Engineer: The target is a pentapeptide repeat-containing protein from Bdellovibrio, possibly one domain of it: MKAIGIFGATFVALLFYSQITLANLLSPSVFSGQKHNEMIYDEKPLAFSQIINASFIHSSFILNHWQQISVKNSSWVKSKLIGTKIISTSIEDVQFTDSDLSGIKCFHCEIKNTKFENVRLDGSRFFHSNFENIEFVNVHFSRADFISSTFKNCTIDNASAKFLPADFIKKNKISIRPTP
The binder is a 93-residue minibinder, and it starts from this sequence: DDLTKKEIDDLLKENFKDAKVDEYEGELIYLLNKVSSTKKDAKLFVERAFDYLKDKNDDDEWLEALAKAVQRAFKRREVAIETLKKLIEKDKQ
What does the site look like?

Analyst: It mixes greasy and charged surface. The target's helices offer Phe11, Val12, Leu15, Phe16, Leu25 and Leu26. Its strands add Ile87, Phe107, Phe127 and Ile147, with the positive residues Lys85, Lys105 and Arg125 close by in sequence. Loops bring in Lys2, Ile4, Phe48, His108 and His128. Structures and effects alike are computed, each effect resting on how a structure prediction model scores the interface; nothing is measured.

Engineer: The first mutant carries E23D, on helix 2 of the binder. The starting design has no confident pose, so I can't say what Glu23 touches. Would the E23D variant bind the target less well than the start?

Analyst: No, it is predicted to bind better, and it becomes the running best. Asp23 forms a salt bridge with the target's Arg125. Both acids are negative, so the shorter side chain may simply fit better, but without a starting pose that stays a guess.

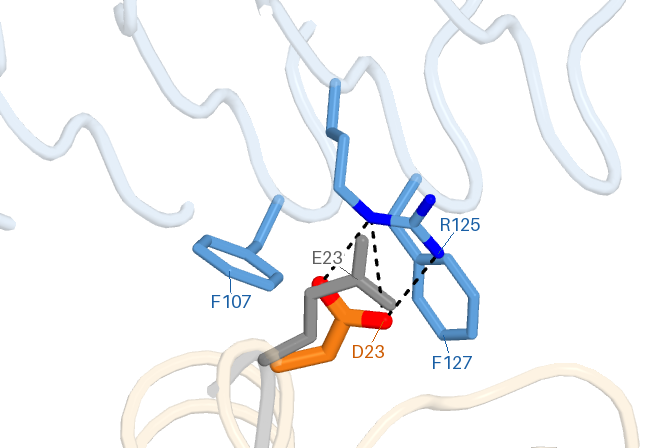
E23D, with the old side chain in gray, the new one in orange and the target's Phe107, Arg125 and Phe127 in blue. These views use one predicted model apiece and draw its polar contacts as dashes; only those that persist from model to model count as bonds in the text.

Engineer: Next is Q71A on helix 4. Gln71 only grazes the target's Leu15, Ser18 and Gln19. If the running best acquires Q71A, which direction would binding move?

Analyst: Probably nowhere; the prediction is flat, and the running best stays as it is. Ala71 rests against Gln19. The old side chain made only slight contact, so there is probably little to lose by trimming it.

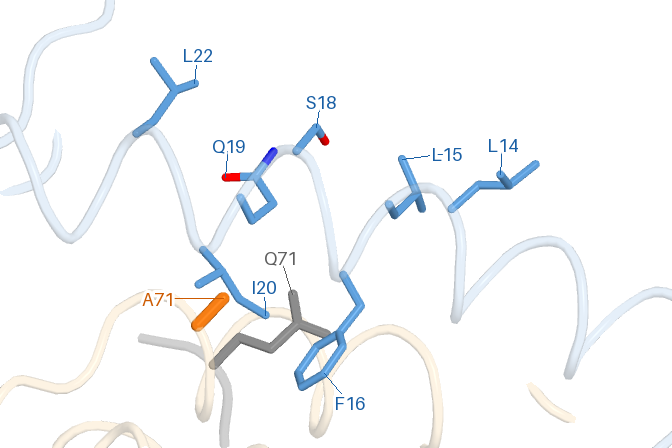
Q71A, shown near target residues including Leu15, Ser18 and Gln19.

Engineer: Now two substitutions together: I29Y on helix 2 and E64D on helix 4. Ile29 sits against the target's Ile87, while Glu64 has no lasting contact. Would you be able to tell me whether the pair damages the interface?

Analyst: Yes, binding is predicted to suffer badly, and the running best is kept. The mutant has no confident pose, so there are no new contacts to read. Tyrosine is bulkier and more polar than isoleucine, which may suit the spot by Ile87 poorly, but the pair can't be separated.

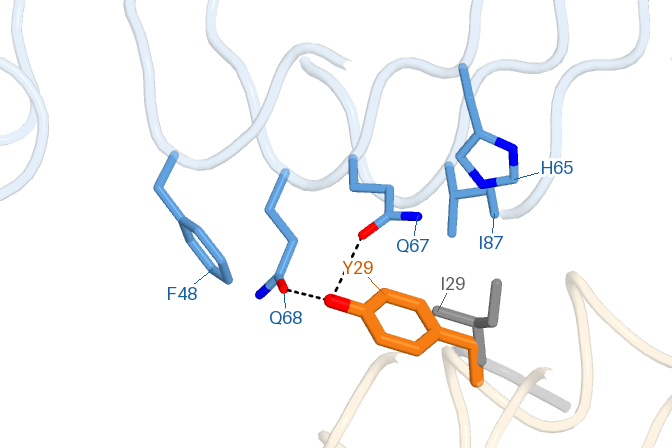
I29Y, shown with the target's Phe48, His65, Gln67, Gln68 and Ile87.

Engineer: Then F74Y, in a loop, with K85Q on helix 5. Phe74 nestles among the target's Leu25, Ala47, Phe48 and Gln67; the binder's own Lys85 has no steady contact. Is binding tightened or loosened?

Analyst: Seemingly neither, by the prediction, so the running best stands. Tyr74 still lies against Phe48, and Gln85 touches nothing steadily. Tyrosine keeps the aromatic ring, which may be why the change is tolerated.

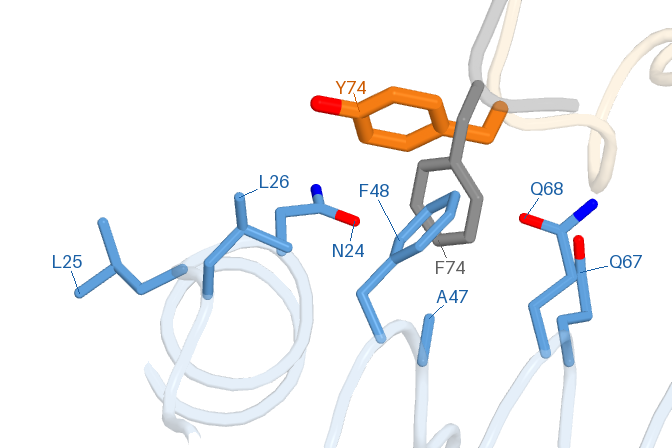
F74Y, shown with target residues including Leu25, Ala47, Phe48 and Gln67.

Engineer: The next mutant has D18V, in a loop, and G26N, on helix 2. Asp18 rests on the target's Ile147, and Gly26 lightly brushes Ile87 and Phe107. Would it bind less well than the running best?

Analyst: Yes, less well is the prediction, and neither substitution is kept. The pose is no longer confident. Asparagine puts extra bulk where glycine sits near the target, a possible cause, but the valine could equally be at fault.

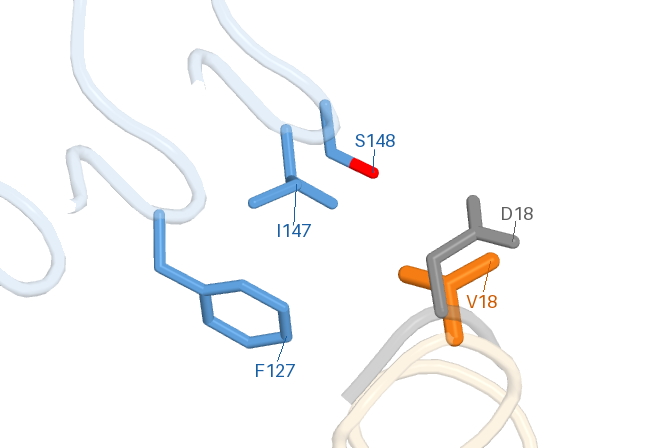
D18V, shown with the target's Phe127, Ile147 and Ser148.

Engineer: Two neighbors on helix 2 now change: D22G and D23Q. Asp22 makes a hydrogen bond from its backbone to the target's Lys105, and Asp23 holds the salt bridge with Arg125. Which direction would binding move?

Analyst: Downward, most likely, and by a large margin in the prediction. The running best is unchanged, and the mutant has no confident pose. Together the substitutions strip two negative charges from a spot facing Lys105 and Arg125, which probably hurts, though their shares are unknown.

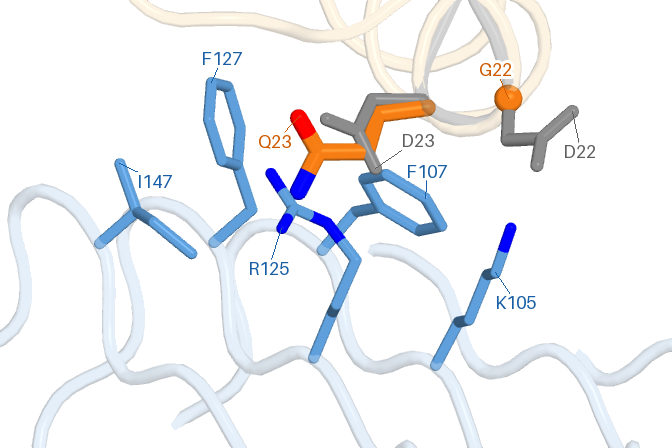
D23Q and D22G, shown with target residues including Lys105, Phe107 and Arg125.

Engineer: Here Y30L on helix 2 comes with I88F on helix 5. Tyr30 packs against the target's His108; Ile88 has no steady contact. Does this damage the interface?

Analyst: Yes, the predicted binding suffers heavily, and the running best remains. No confident pose survives. Leucine lacks the aromatic ring that tyrosine sets against His108, a plausible cause, but the larger Phe88 can't be cleared.

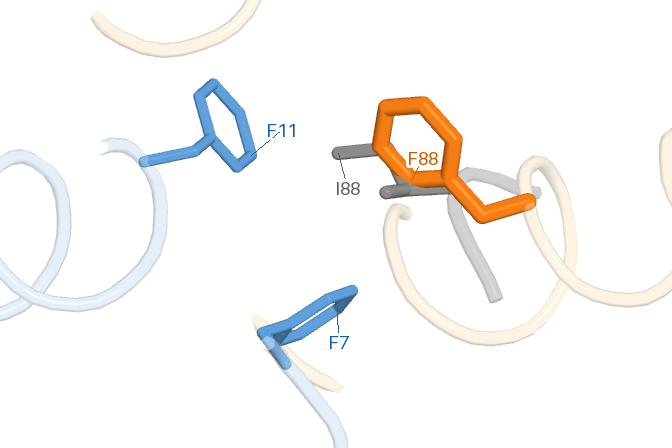
I88F, shown with the target's Phe7 and Phe11.

Engineer: Back to the loop with F74L, alongside E89G on helix 5. Phe74 still covers Leu25, Ala47, Phe48 and Gln67, and Glu89 touches nothing steadily. Tightened or loosened?

Analyst: Neither, as far as the prediction shows; the running best holds its place. The pose shifts, and Leu74 has no steady contact. The binder's Arg76 now lies along Phe48 and Gln67 and hydrogen-bonds to Gln68, while Lys20 loses its packing on Arg125 and Asp22 its backbone bond to Lys105. The gains may offset the losses.

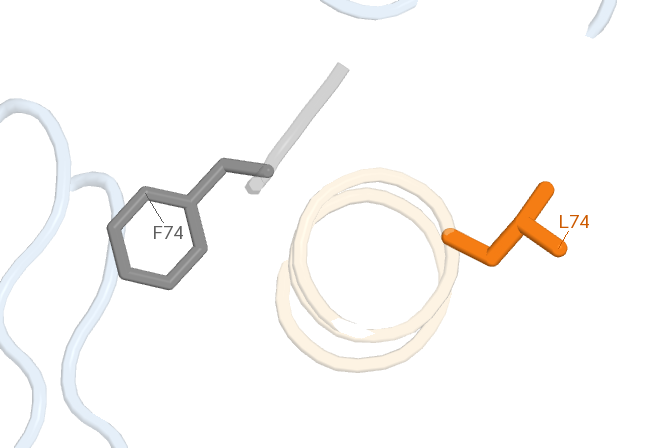
F74L, where no target residue is close enough to be drawn.

Engineer: Next come E25K on helix 2 and, again in the loop, F74H. Glu25 forms a salt bridge with the target's Lys85, and Phe74 has the contacts just described. Would this variant bind less well?

Analyst: Yes, far less well, according to the prediction, so both substitutions are dropped. There is no confident pose. E25K swaps an attraction to Lys85 for a likely repulsion, which is a reasonable suspect. Histidine at 74 is never seen without it, so its share is open.

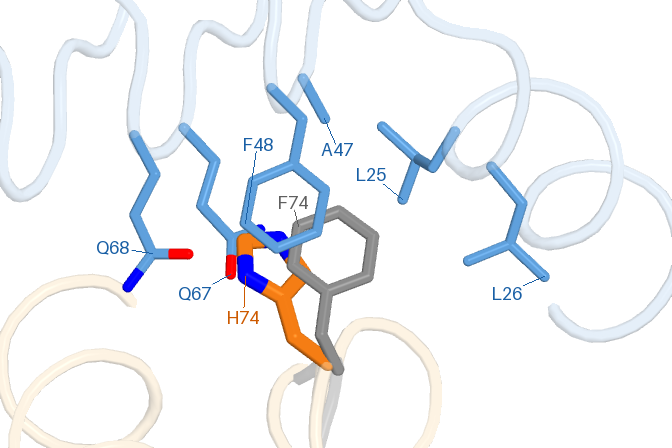
F74H, shown with target residues including Leu25, Ala47, Phe48 and Gln67.

Engineer: K20R, in a loop, now joins R72K on helix 4. Lys20 packs along the target's Arg125 despite the like charge, and Arg72 makes a backbone hydrogen bond to Gln67. If the running best acquires both, where does binding go?

Analyst: Upward, most likely; the prediction improves, and both are carried forward. Arg20 behaves as Lys20 did. Lys72 keeps the backbone bond and also packs on Leu22. Elsewhere Asp58 gains a salt bridge with Lys2, Asp60 packs on Ile4 and Val70 on Phe16. Both substitutions conserve charge, and the contacts don't show which one helps.

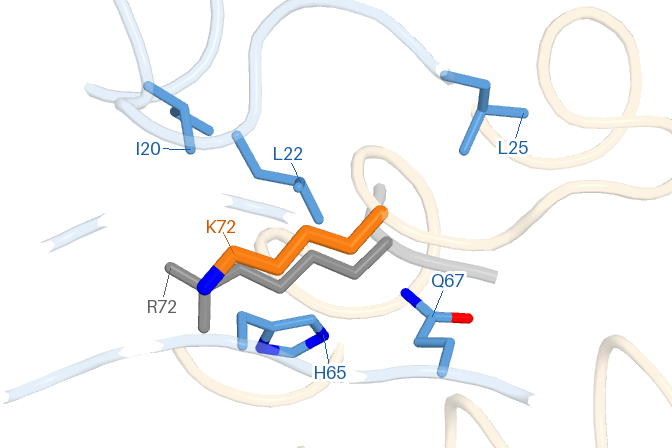
R72K, shown with the target's Ile20, Leu22, Leu25, His65 and Gln67.

Engineer: A single substitution on helix 5 follows, R77K. Arg77 barely reaches the target's Ala23. Does the change harm the interface?

Analyst: No, binding is predicted to hold about level, and the running best stays. Lys77 has no steady contact, and Glu27 loses a hydrogen bond to His128. With so slight a contact at 77, little probably depends on it.

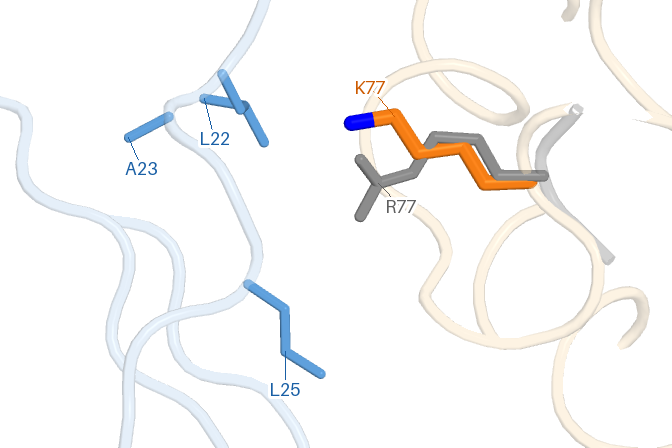
R77K, shown with the target's Leu22, Ala23 and Leu25.

Engineer: Helix 2 takes two substitutions, E27H and N33D. Glu27 packs on the target's Phe107 and hydrogen-bonds to His108 and His128; Asn33 hydrogen-bonds to Gln67. Is binding tightened or loosened?

Analyst: Tightened, and by a wide margin in the prediction, so both are carried forward. His27 packs on Phe107 and Phe127, while Asp33 only skims Gln67 and Gln68. Asn15 gains a hydrogen bond to His108, Asp18 a backbone one to Arg125, and Asp23 packs on Phe107. An aromatic ring between two phenylalanines probably suits this patch better than a charged chain, though N33D came along too.

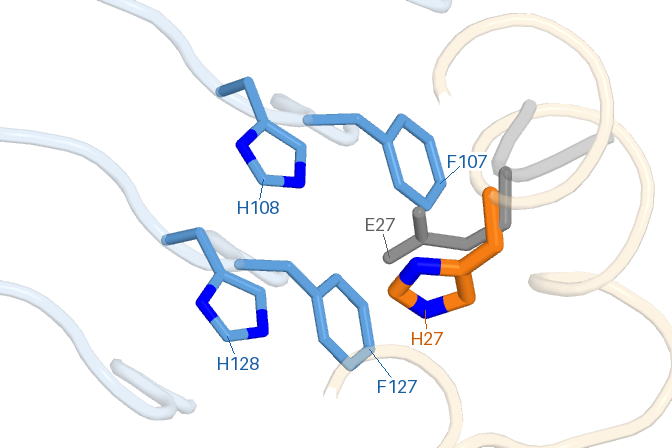
E27H, shown with the target's Phe107, His108, Phe127 and His128.

Engineer: K72S changes helix 4 alone. Lys72 now packs on the target's Leu25 and His65 and keeps its backbone bond to Gln67. Would the K72S variant bind less well than the running best?

Analyst: Yes, far less well in the prediction, so Lys72 stays. The pose is different, and Ser72 has only faint contact with Gln67. Serine is probably too short to cover Leu25 and His65 as lysine does. Here the substitution is alone, so the loss belongs to it.

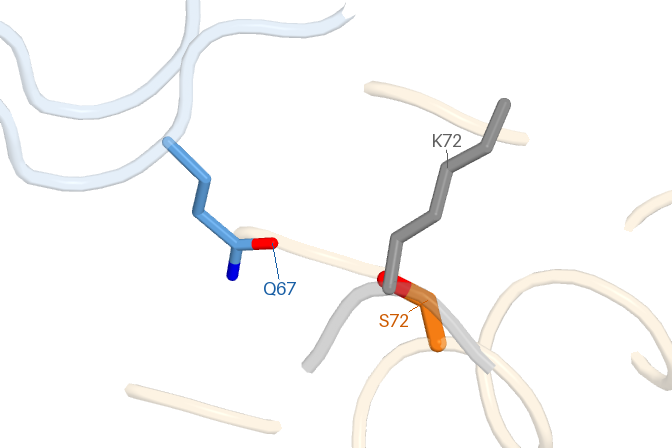
K72S, shown with the target's Gln67.

Engineer: Two more on helix 4: E64V and Q71V. Glu64 now packs on the target's Phe11, and the Gln71 side chain hydrogen-bonds to the backbone of Leu15 and packs on Gln19. Which way would binding move?

Analyst: Probably nowhere; the predicted level is about the same, and the running best is kept. Val64 has no steady contact, and Val71 just touches Leu15. Contacts vanish without a visible penalty, which suggests neither is critical.

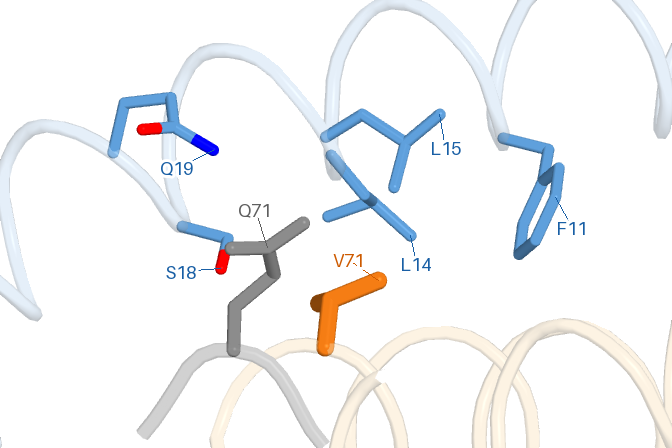
Q71V, shown with the target's Phe11, Leu14, Leu15, Ser18 and Gln19.

Engineer: On helix 3, K54R. Lys54 packs on the target's Lys2. Can you tell whether this damages the interface?

Analyst: It shouldn't; binding is predicted to hold, with no gain to carry forward. Arg54 still packs on Lys2 and adds a side-chain hydrogen bond to its backbone, but Gln71 loses its bond to Leu15. Two like charges meeting may limit what either side chain can offer.

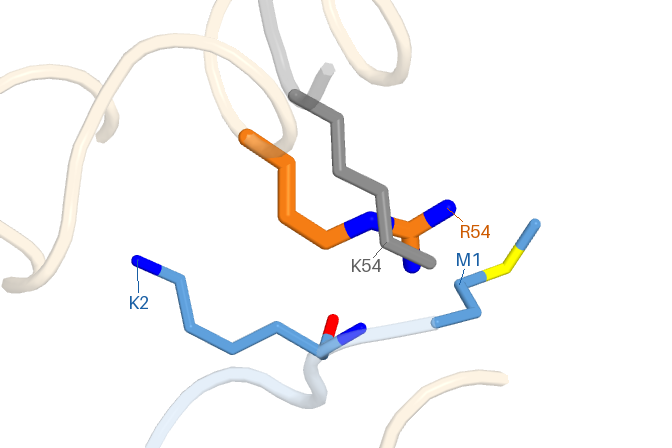
K54R, shown with the target's Met1 and Lys2.

Engineer: Now a triple: E14D on helix 1, D18E in a loop and D91A on helix 5. Glu14 packs on the target's His128. Asp18 makes its backbone bond to Arg125 and packs on Ile147. Asp91 packs on Ile4 and hydrogen-bonds to its backbone. Tightened or loosened?

Analyst: Tightened, by the prediction, and all three are carried forward. Asp14 makes a backbone hydrogen bond to His128, Glu18 keeps both of its contacts, and Ala91 still packs on Ile4 without the hydrogen bond. Gln71 loses its bond to Leu15. Alanine may suit greasy Ile4 better than an acid, but nothing separates the three.

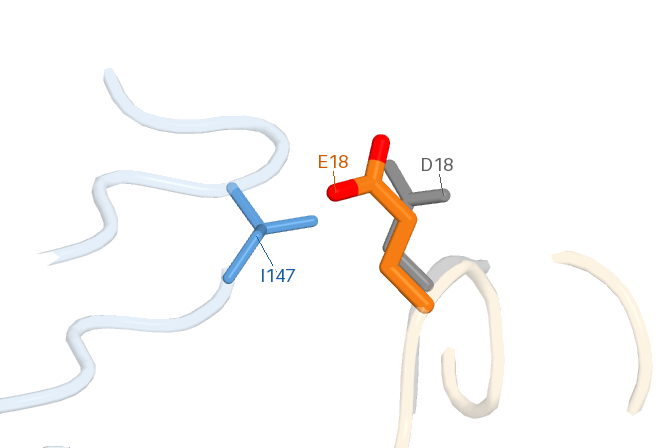
D18E, shown with the target's Ile147.

Engineer: So where does that leave the design?

Analyst: This triple mutant is the overall best, predicted to bind far better than the start, with a confident modelled interface. Its sequence is: DDLTKKEIDDLLKDNFKEARVDDYEGHLIYLLDKVSSTKKDAKLFVERAFDYLKDKNDDDEWLEALAKAVQKAFKRREVAIETLKKLIEKAKQ

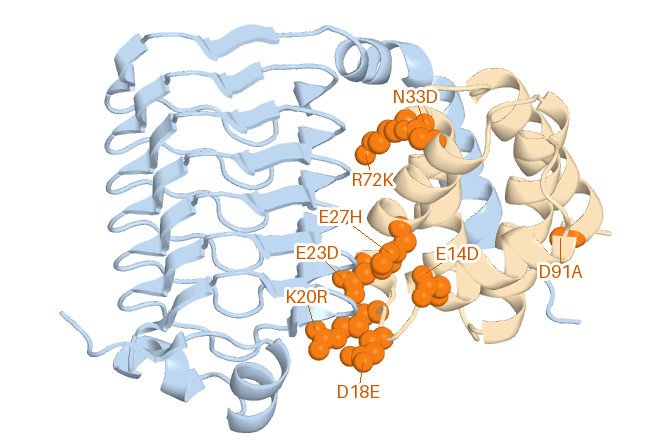
The whole final complex, with the target in pale blue, the binder in pale orange and the side chains that differ from the start as orange spheres.

Engineer: What does this target want from a binder?

Analyst: The predictions favor acids on helix 2 facing the target's positive strand residues: Asp22 and Asp23 by Lys105 and Arg125, and Glu25 by Lys85. Removing the first two together, or reversing the third alongside F74H, goes with a large predicted loss. Between them, His27 packs on Phe107 and Phe127, and it arrives with the largest gain, shared with N33D. Ile29 by Ile87 and Tyr30 by His108 look worth keeping, though each was tested only in a pair.

At the target's helices, hydrophobic side chains do the covering: Trp62 and Leu63 on Ile4, Val70, Ile81 and Leu84 on Phe16, and Ile88 on Val12. Position 72 wants a long side chain, and the clearest warning is against serine there. Position 74 is more forgiving, since tyrosine and leucine both hold level in their pairs. Positions 71 and 77 tolerate change, and 54 accepts either lysine or arginine.

What to avoid, on these predictions, is stripping acids from the Lys105 and Arg125 region, placing a positive charge by Lys85, or shortening residue 72. Whether any of these designs really binds is still unknown.